# Shaping a nanobody against a SnoaL-like protein

Our target is a bacterial SnoaL-like domain-containing protein: MTDNNKAILEKANAAIAKGDLDGFLAFCSDDTEWTYVGDITLTGKEAVRRYLETTNSEPPNFTVTNLIAEGDFLTALGDIIMKDKDGQPVRYAYCDVWRLRDGKLAELKAFVIKTNADD

We start from this nanobody, numbered sequentially rather than by an antibody scheme: QVQLVESGGGMVQPGGSLRLSCAASGFTIIDHLMSWVRRAPGKGPEWVSTIIGEDDITSYADSVKGRFTISRDNAKNTLYLQMNSLKPEDTALYYCATGGIIFQGEGNHWGQGTQVTVSS

The two are predicted to dock like this:
């Protein structure tokens, strides 16, 4: 069952990686809730859709380095590159904690940290 | 050219109220995820509230739920934050922004902020 949850996220990630937003959202529950820790919370599939449409002008460039599953929880660790307002690449490390319910992505708590900074 | 101009800040006693405004130009706010973000002295940015699309989808940080209300007037292209039951912890420079804090992609803009000071 934990392997099934990993496969669900892997399929969802494959959809979003090729720009198939509807295909990704099909893996989300209608009441899915996404919390970007230290940032916004999105409640419901339509809020998530609007967010992804406004933040992802092109398919995201991300990697998954680890998947850790236990019970209904699935943690994905990796890196993502997004463009800033000037079109320049910005690298982030992420830790996405998913809770699945009835085979759907029901909750996300995301920890996202910028890693290529001019500190 | 895109511009966000916040106003309505000021000094208020604990328990008081303020209404912040953010006049937007150069884009249409209904087409964007709009947020209020605040920065207390010596602190990093803290997300306060977000409104997406037609006024049906709002979200709030736990620290302000039940006290703050985000809204917008799409005809005036203006975002609002009604702040009630203000606490000293709400003292901050308040910014109007497109998008959130973490991802600052194309079209994401912040205003210059309006100061809110809550002191006894």
């Amino acid at each position: 069952m934990t392997d099934n949850n990993k496969a669900i996220l892997e399929k969802a990630n494959a959809a979003i990686a090729k720009g198939d937003l509807d295909g990704f959202l099909a893996f989300c529950s209608d009441d899915t809730e996404w919390t970007y820790v230290g940032d916004i919370t999105l409640t419901g599939k339509e809020a998530v859709r609007r967010y992804l449409e406004t933040t992802n002008s092109e398919p995201p460039n991300f990697t998954v380095t680890n998947l850790i599953a236990e019970g209904d929880f699935l943690t994905a660790l990796g890196d993502i590159i997004m463009k800033d307002k000037d079109g320049q690449p910005v690298r982030y490390a992420y830790c996405d904690v998913w809770r699945l319910r009835d085979g759907k992505l029901a909750e996300l708590k995301a920890f996202v940290i910028k890693t290529n900074a001019d500190d | 050219q895109v511009q966000l101009v916040e106003s309505g800040g000021g000094m208020v006693q604990p328990g008081g109220s303020l209404r912040l405004s953010c006049a937007a130009s150069g884009f249409t706010i209904i087409d964007h995820l709009m947020s209020w973000v605040r920065r207390a002295p010596g602190k990093g940015p803290e997300w306060v509230s977000t409104i997406i699309g037609e006024d049906d989808i709002t979200s709030y940080a736990d620290s302000v739920k039940g006290r703050f209300t985000i809204s917008r007037d799409n005809a005036k292209n203006t975002l609002y934050l009604q702040m009630n039951s203000l606490k000293p912890e709400d003292t901050a420079l308040y910014y109007c922004a497109t998008g959130g804090i973490i991802f600052q992609g194309e079209g994401n803009h912040w205003g210059q902020g309006t100061q809110v000071t809550v002191s006894s």

The site takes in the target's strand and loop residues from Y36 to T43, a helical face with E46, A47, R50, Y51 and T54, and a mostly strand-built patch including M82, K85, Y92 and V112. The nanobody's CDR1 and CDR2 meet the helix and the strand around I40, its framework W47 lies along that strand, and its CDR3 reaches from D39 across to the patch.

Every structure and outcome here is a prediction, with no affinity measurement behind it. Each step makes a substitution in the best nanobody so far, which we call the reference.

## 1. D31K

We begin in CDR1, where D31 only grazes the target's T54. With lysine here, the nanobody is more likely to bind, by the model, and D31K enters the reference. K31 has no lasting partner on the target, so direct contacts do not explain the gain.

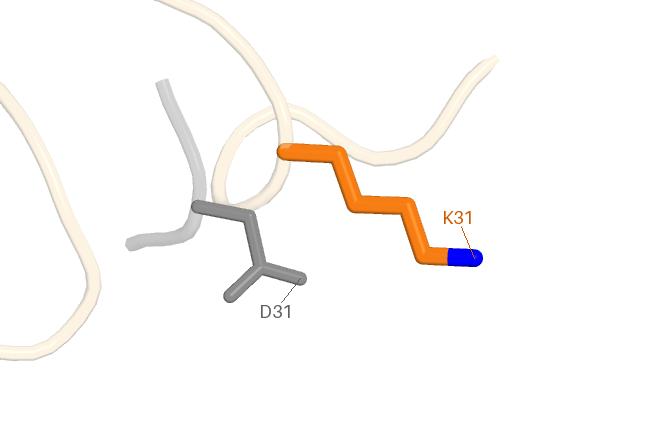
D31K, with the old side chain gray and the new one orange; target residues, blue in close-ups, are too distant to appear here. Here and below, any dashes link polar atoms that lie close in one sampled model; the text counts only contacts that most of the models share.

## 2. I102V

In CDR3, I102 rests against the target's D39 and V112, and its backbone hydrogen-bonds to D39. Trimming it to valine leaves predicted affinity about the same, so we keep isoleucine. V102 holds the bond but loses the packing, while the binder's F103 gains a backbone bond to D39 that may compensate.

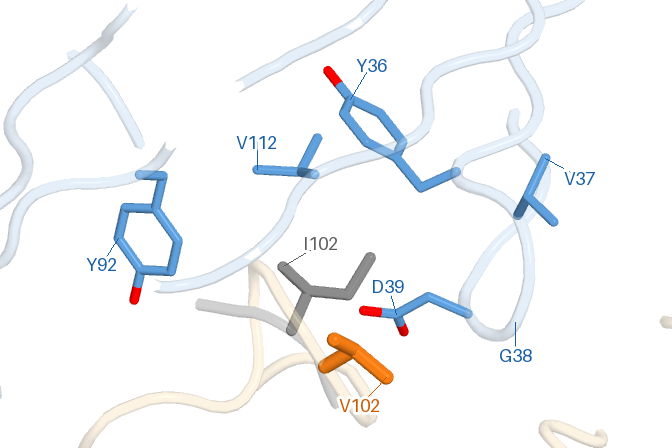
I102V beside the target's Y36, D39, Y92 and V112.

## 3. E106R

Further along CDR3, E106 brushes the target's D84 and K85. Reversing its charge is expected to reduce affinity, and the reference stands. R106 only skims T54, T55, N56 and K85, and the binder loses packing from L33 to I40 and from I102 to V112. A positive charge may sit poorly near K85.

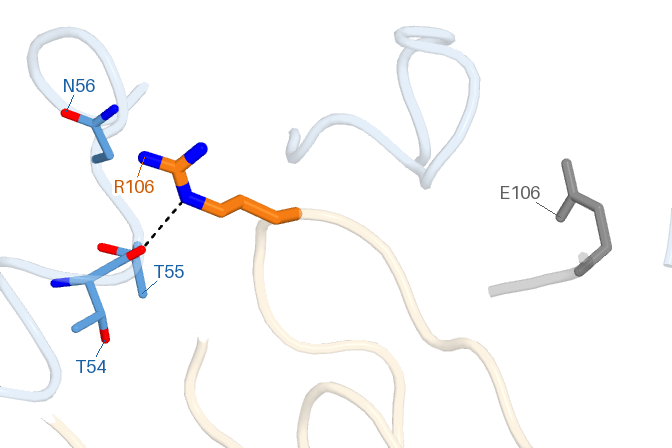
E106R near the target's T54, T55 and N56, with the old binder overlaid on the new pose.

## 4. S59R

S59, in CDR2, hydrogen-bonds to the backbone of the target's T41. By the model, arginine makes binding far less likely, so serine stays. The variant cannot be placed reliably on the target. Perhaps a small hydroxyl fits against this strand where a long, charged side chain cannot.

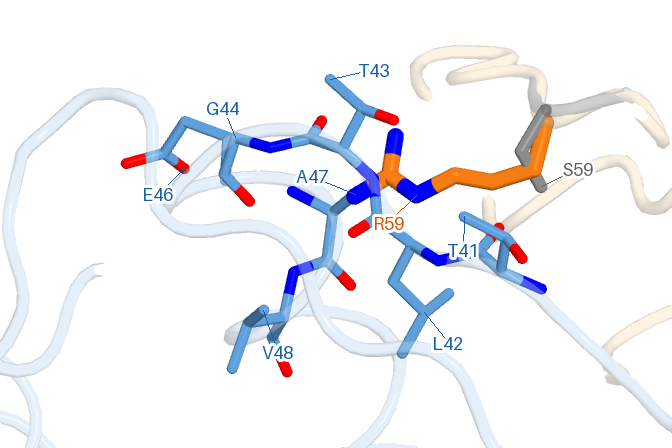
S59R superimposed on the earlier pose, by the target's T41, T43, E46 and A47.

## 5. G105D

Back in CDR3, G105 makes glancing contact with the target's D84. Aspartate is expected to enhance affinity, and our reference becomes D31K+G105D. D105 leans on the target's V90, and the binder's I52 picks up Y51. The side chain adds contact surface and may also steady the loop, since glycine is unusually flexible.

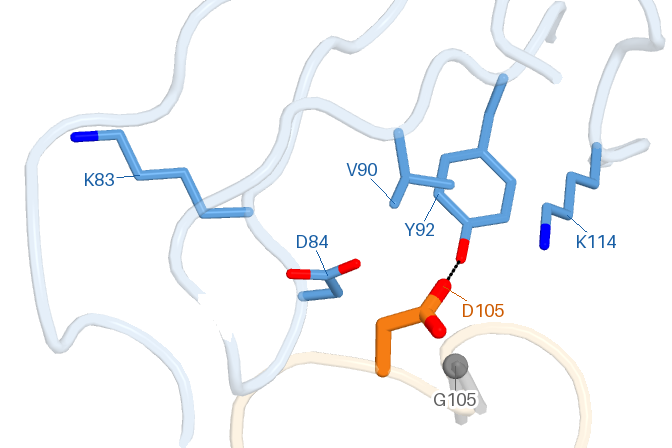
G105D among the target's K83, D84, V90, Y92 and K114.

## 6. G100W

Another CDR3 glycine, G100, lies just within reach of the target's D39 and I40. With tryptophan, the model finds the design much less likely to bind, and we retain glycine. W100 presses against Y36, D39, I40 and Y51, but the binder's L33 loses Y51. The ring probably crowds the interface: added contact need not mean a better fit.

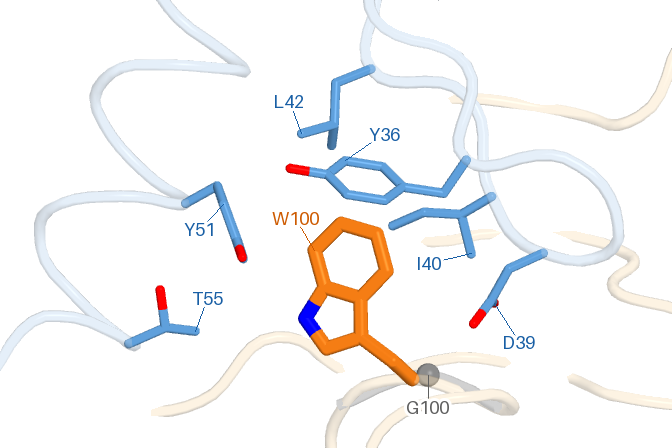
G100W with the target's Y36, D39, I40 and Y51.

## 7. K31W

We return to CDR1, where K31 now lightly touches the target's T54, and try tryptophan. Expected affinity falls sharply, so lysine remains. W31 finds no stable contact, and the nanobody shifts on the target. A bulky aromatic at this edge may favor a poorer orientation, though the contacts do not show why.

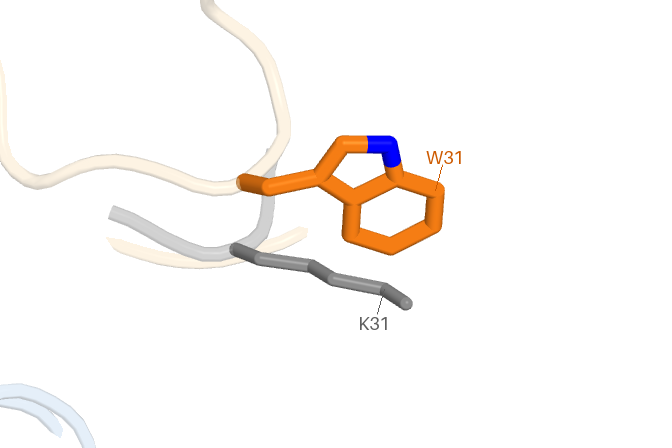
K31W, with no target residue near enough to draw.

## 8. I102A

In the current reference, CDR3's I102 lies against the target's Y36, D39 and V112. Cutting it back to alanine is expected to reduce affinity greatly, and we leave the substitution behind. A102 still touches D39 and bonds to it through the backbone, but misses Y36 and V112. Valine was tolerated, so alanine probably removes too much hydrophobic bulk.

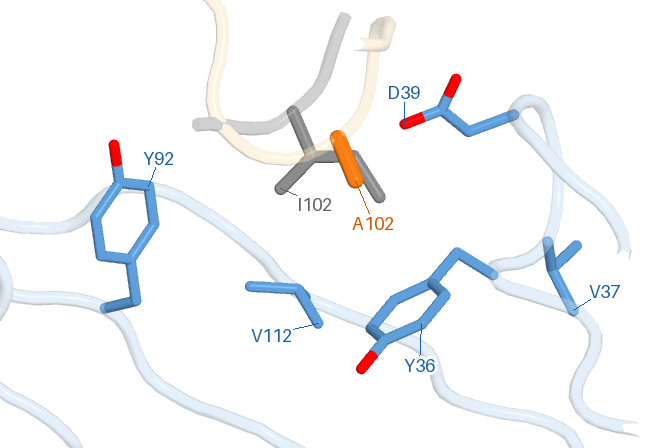
I102A facing the target's Y36, D39 and V112.

## 9. I52V

In CDR2, I52 sits on the target's helix at R50, Y51 and T54. Valine, one carbon smaller, makes binding more likely by the model, giving us the reference D31K+I52V+G105D. V52 keeps only R50, but over in CDR3, Q104 gains a backbone hydrogen bond to the target's Y92, and D105 meets M82. Less bulk at the helix may let CDR3 settle more closely.

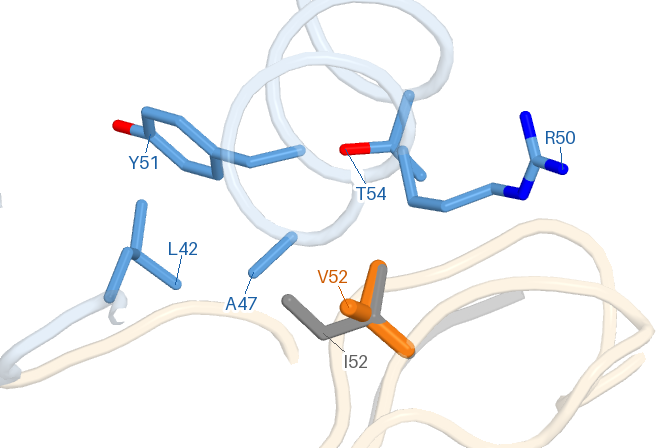
I52V against the target's A47, R50, Y51 and T54.

## 10. I102N

Now we put a polar side chain of similar size in place of I102, which contacts the target's D39 and V112. The model rates this variant less likely to bind, and isoleucine stays. N102 retains only the backbone bond to D39, and CDR3 loses links to the target's M82, K83 and Y92. An amide seems a poor match for the nonpolar V112.

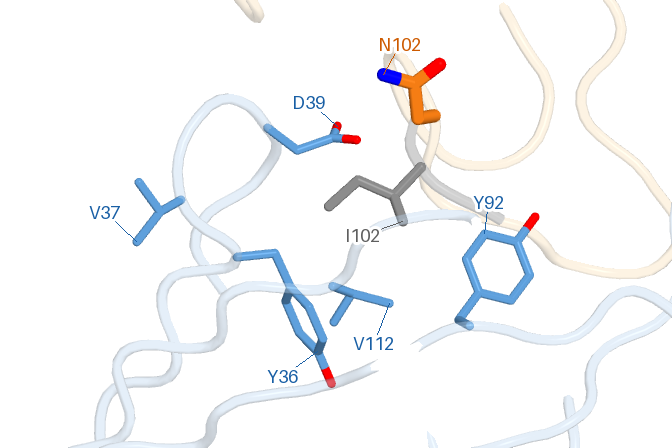
I102N next to the target's D39, Y92 and V112.

## 11. I102F

What about an aromatic ring where I102 meets the target's D39 and V112? A large loss of affinity is expected, so the reference is unchanged. F102 keeps the backbone bond but lies against G38 instead, and the binder's Q104 loses its bond to Y92. Together, these variants suggest a space shaped for a medium-sized, branched hydrophobic residue.

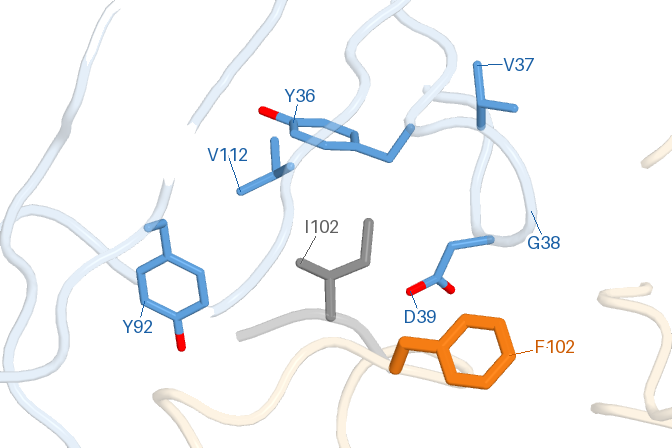
I102F alongside the target's G38, D39 and V112.

## 12. L33D

L33, in CDR1, nestles against the target's I40 and Y51. Aspartate leaves the nanobody far less likely to bind, by the model, and is not carried forward. No dependable arrangement of the complex emerges. The likely cost is placing a charge against a hydrophobic surface that leucine covered.

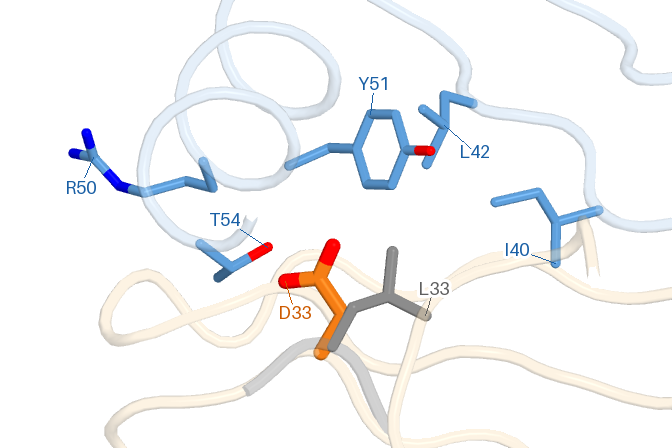
L33D laid onto the earlier pose, near the target's I40, L42 and Y51.

## 13. N108D

N108, late in CDR3, makes a backbone hydrogen bond to the target's K85. Changing its amide to an acid is expected to reduce affinity, so we keep asparagine. D108 holds no consistent contact, and CDR3 also loses links from Q104 to Y92 and from D105 to M82. The charge may rearrange the loop instead of pairing with K85.

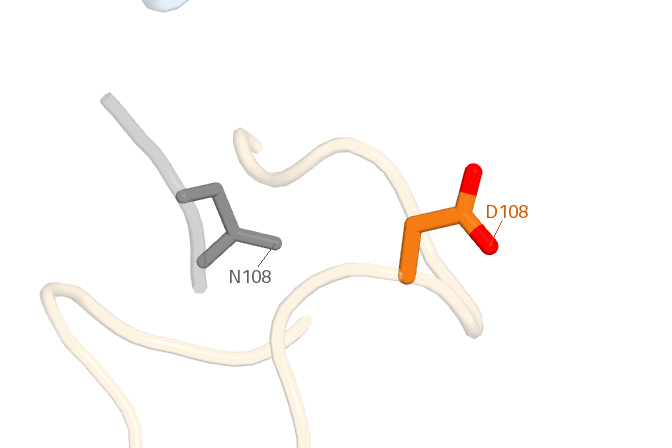
N108D, with the old binder overlaid on the new pose and no target residue within drawing range.

## 14. I101Y

CDR3's I101 rests on the target's D39 and hydrogen-bonds to it through the backbone. With tyrosine, binding is much less likely in the model, and the reference holds. Y101 preserves the bond without the packing, while the binder's D105 loses M82 and E106 loses its backbone bond with K83. The larger ring probably unsettles the loop.

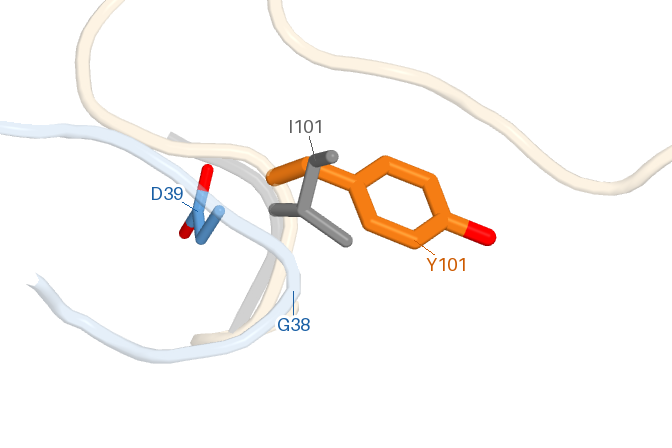
I101Y beside the target's G38 and D39.

## 15. F103V

F103, in CDR3, spreads its ring across the target's Y36, I80, M82, Y92 and V112. Valine lowers the expected affinity, so phenylalanine stays. V103 contacts Y36, I40 and Y51 and makes a backbone bond to D39, but leaves the rest of the ring's patch. It appears too small to span that hydrophobic surface.

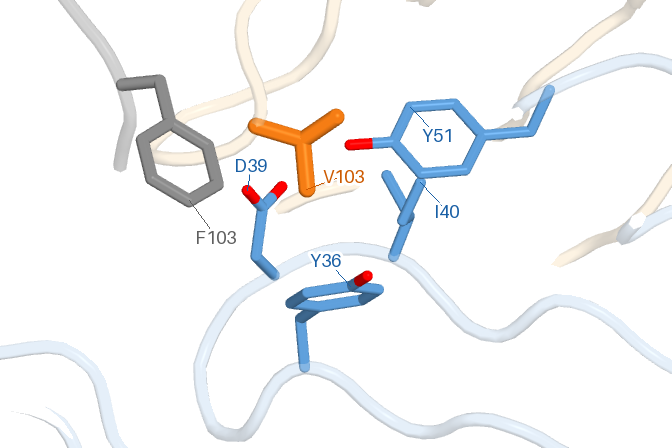
F103V with the target's Y36, D39, I40 and Y51, the old binder superimposed on the new pose.

## 16. G100I

Here isoleucine replaces G100, which only grazes the target's D39 and I40. This is expected to reduce affinity steeply, and glycine remains. I100 reaches Y36, I40 and Y51, but the binder's F103 loses Y36, Q104 its bond to Y92, and D105 its contact with M82. As with tryptophan, a large side chain seems to displace better interactions, or the loop may need glycine's backbone freedom.

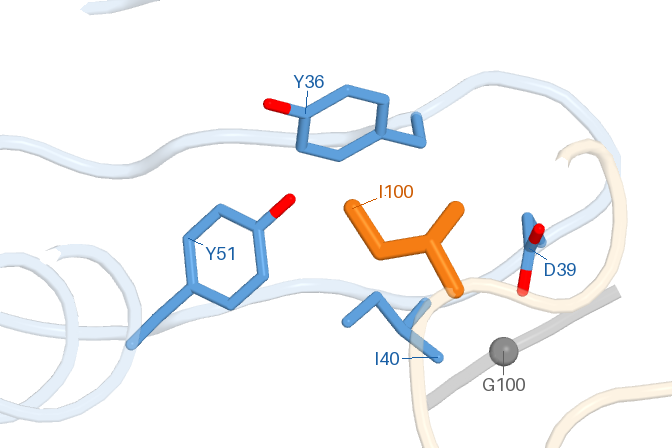
G100I amid the target's Y36, D39, I40 and Y51.

## What this target wants

The best design is D31K+I52V+G105D, which by the model is far more likely to bind than the start and has a confidently predicted interface: QVQLVESGGGMVQPGGSLRLSCAASGFTIIKHLMSWVRRAPGKGPEWVSTIVGEDDITSYADSVKGRFTISRDNAKNTLYLQMNSLKPEDTALYYCATGGIIFQDEGNHWGQGTQVTVSS

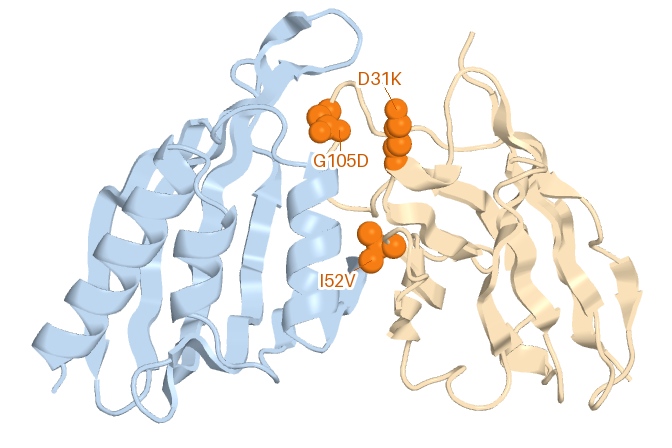
The final complex, with the target pale blue, the binder pale orange and the D31K+I52V+G105D side chains as orange spheres.

The predictions favor an interface carried largely by CDR3. The backbones of I101 and I102 bond to the target's D39, and the ring of F103 covers Y36, I80, M82, Y92 and V112. Position 102 suits isoleucine or valine. Further on, Q104, E106 and N108 make backbone bonds to the target's Y92, K83 and K85, respectively, and aspartate at 105, resting on M82, is preferred to glycine.

Elsewhere, they favor hydrophobic L33 against the target's I40 and Y51, compact V52 at R50, small, polar S59 at T41, and lysine at the peripheral position 31. The binder's W47 on the strand, I57 on the helix and D55, in a salt bridge with R50, also contribute contacts, though no step varies them.

What the predictions tell us to avoid is bulk at binder positions 59 and 100, aromatic rings at 31, 101 and 102, a tiny or polar residue at 102, and shrinking 103 to valine. They also disfavor aspartate at 33 or 108 and arginine at 106. Above all, they favor side chains that fit their own spot while leaving CDR3 seated.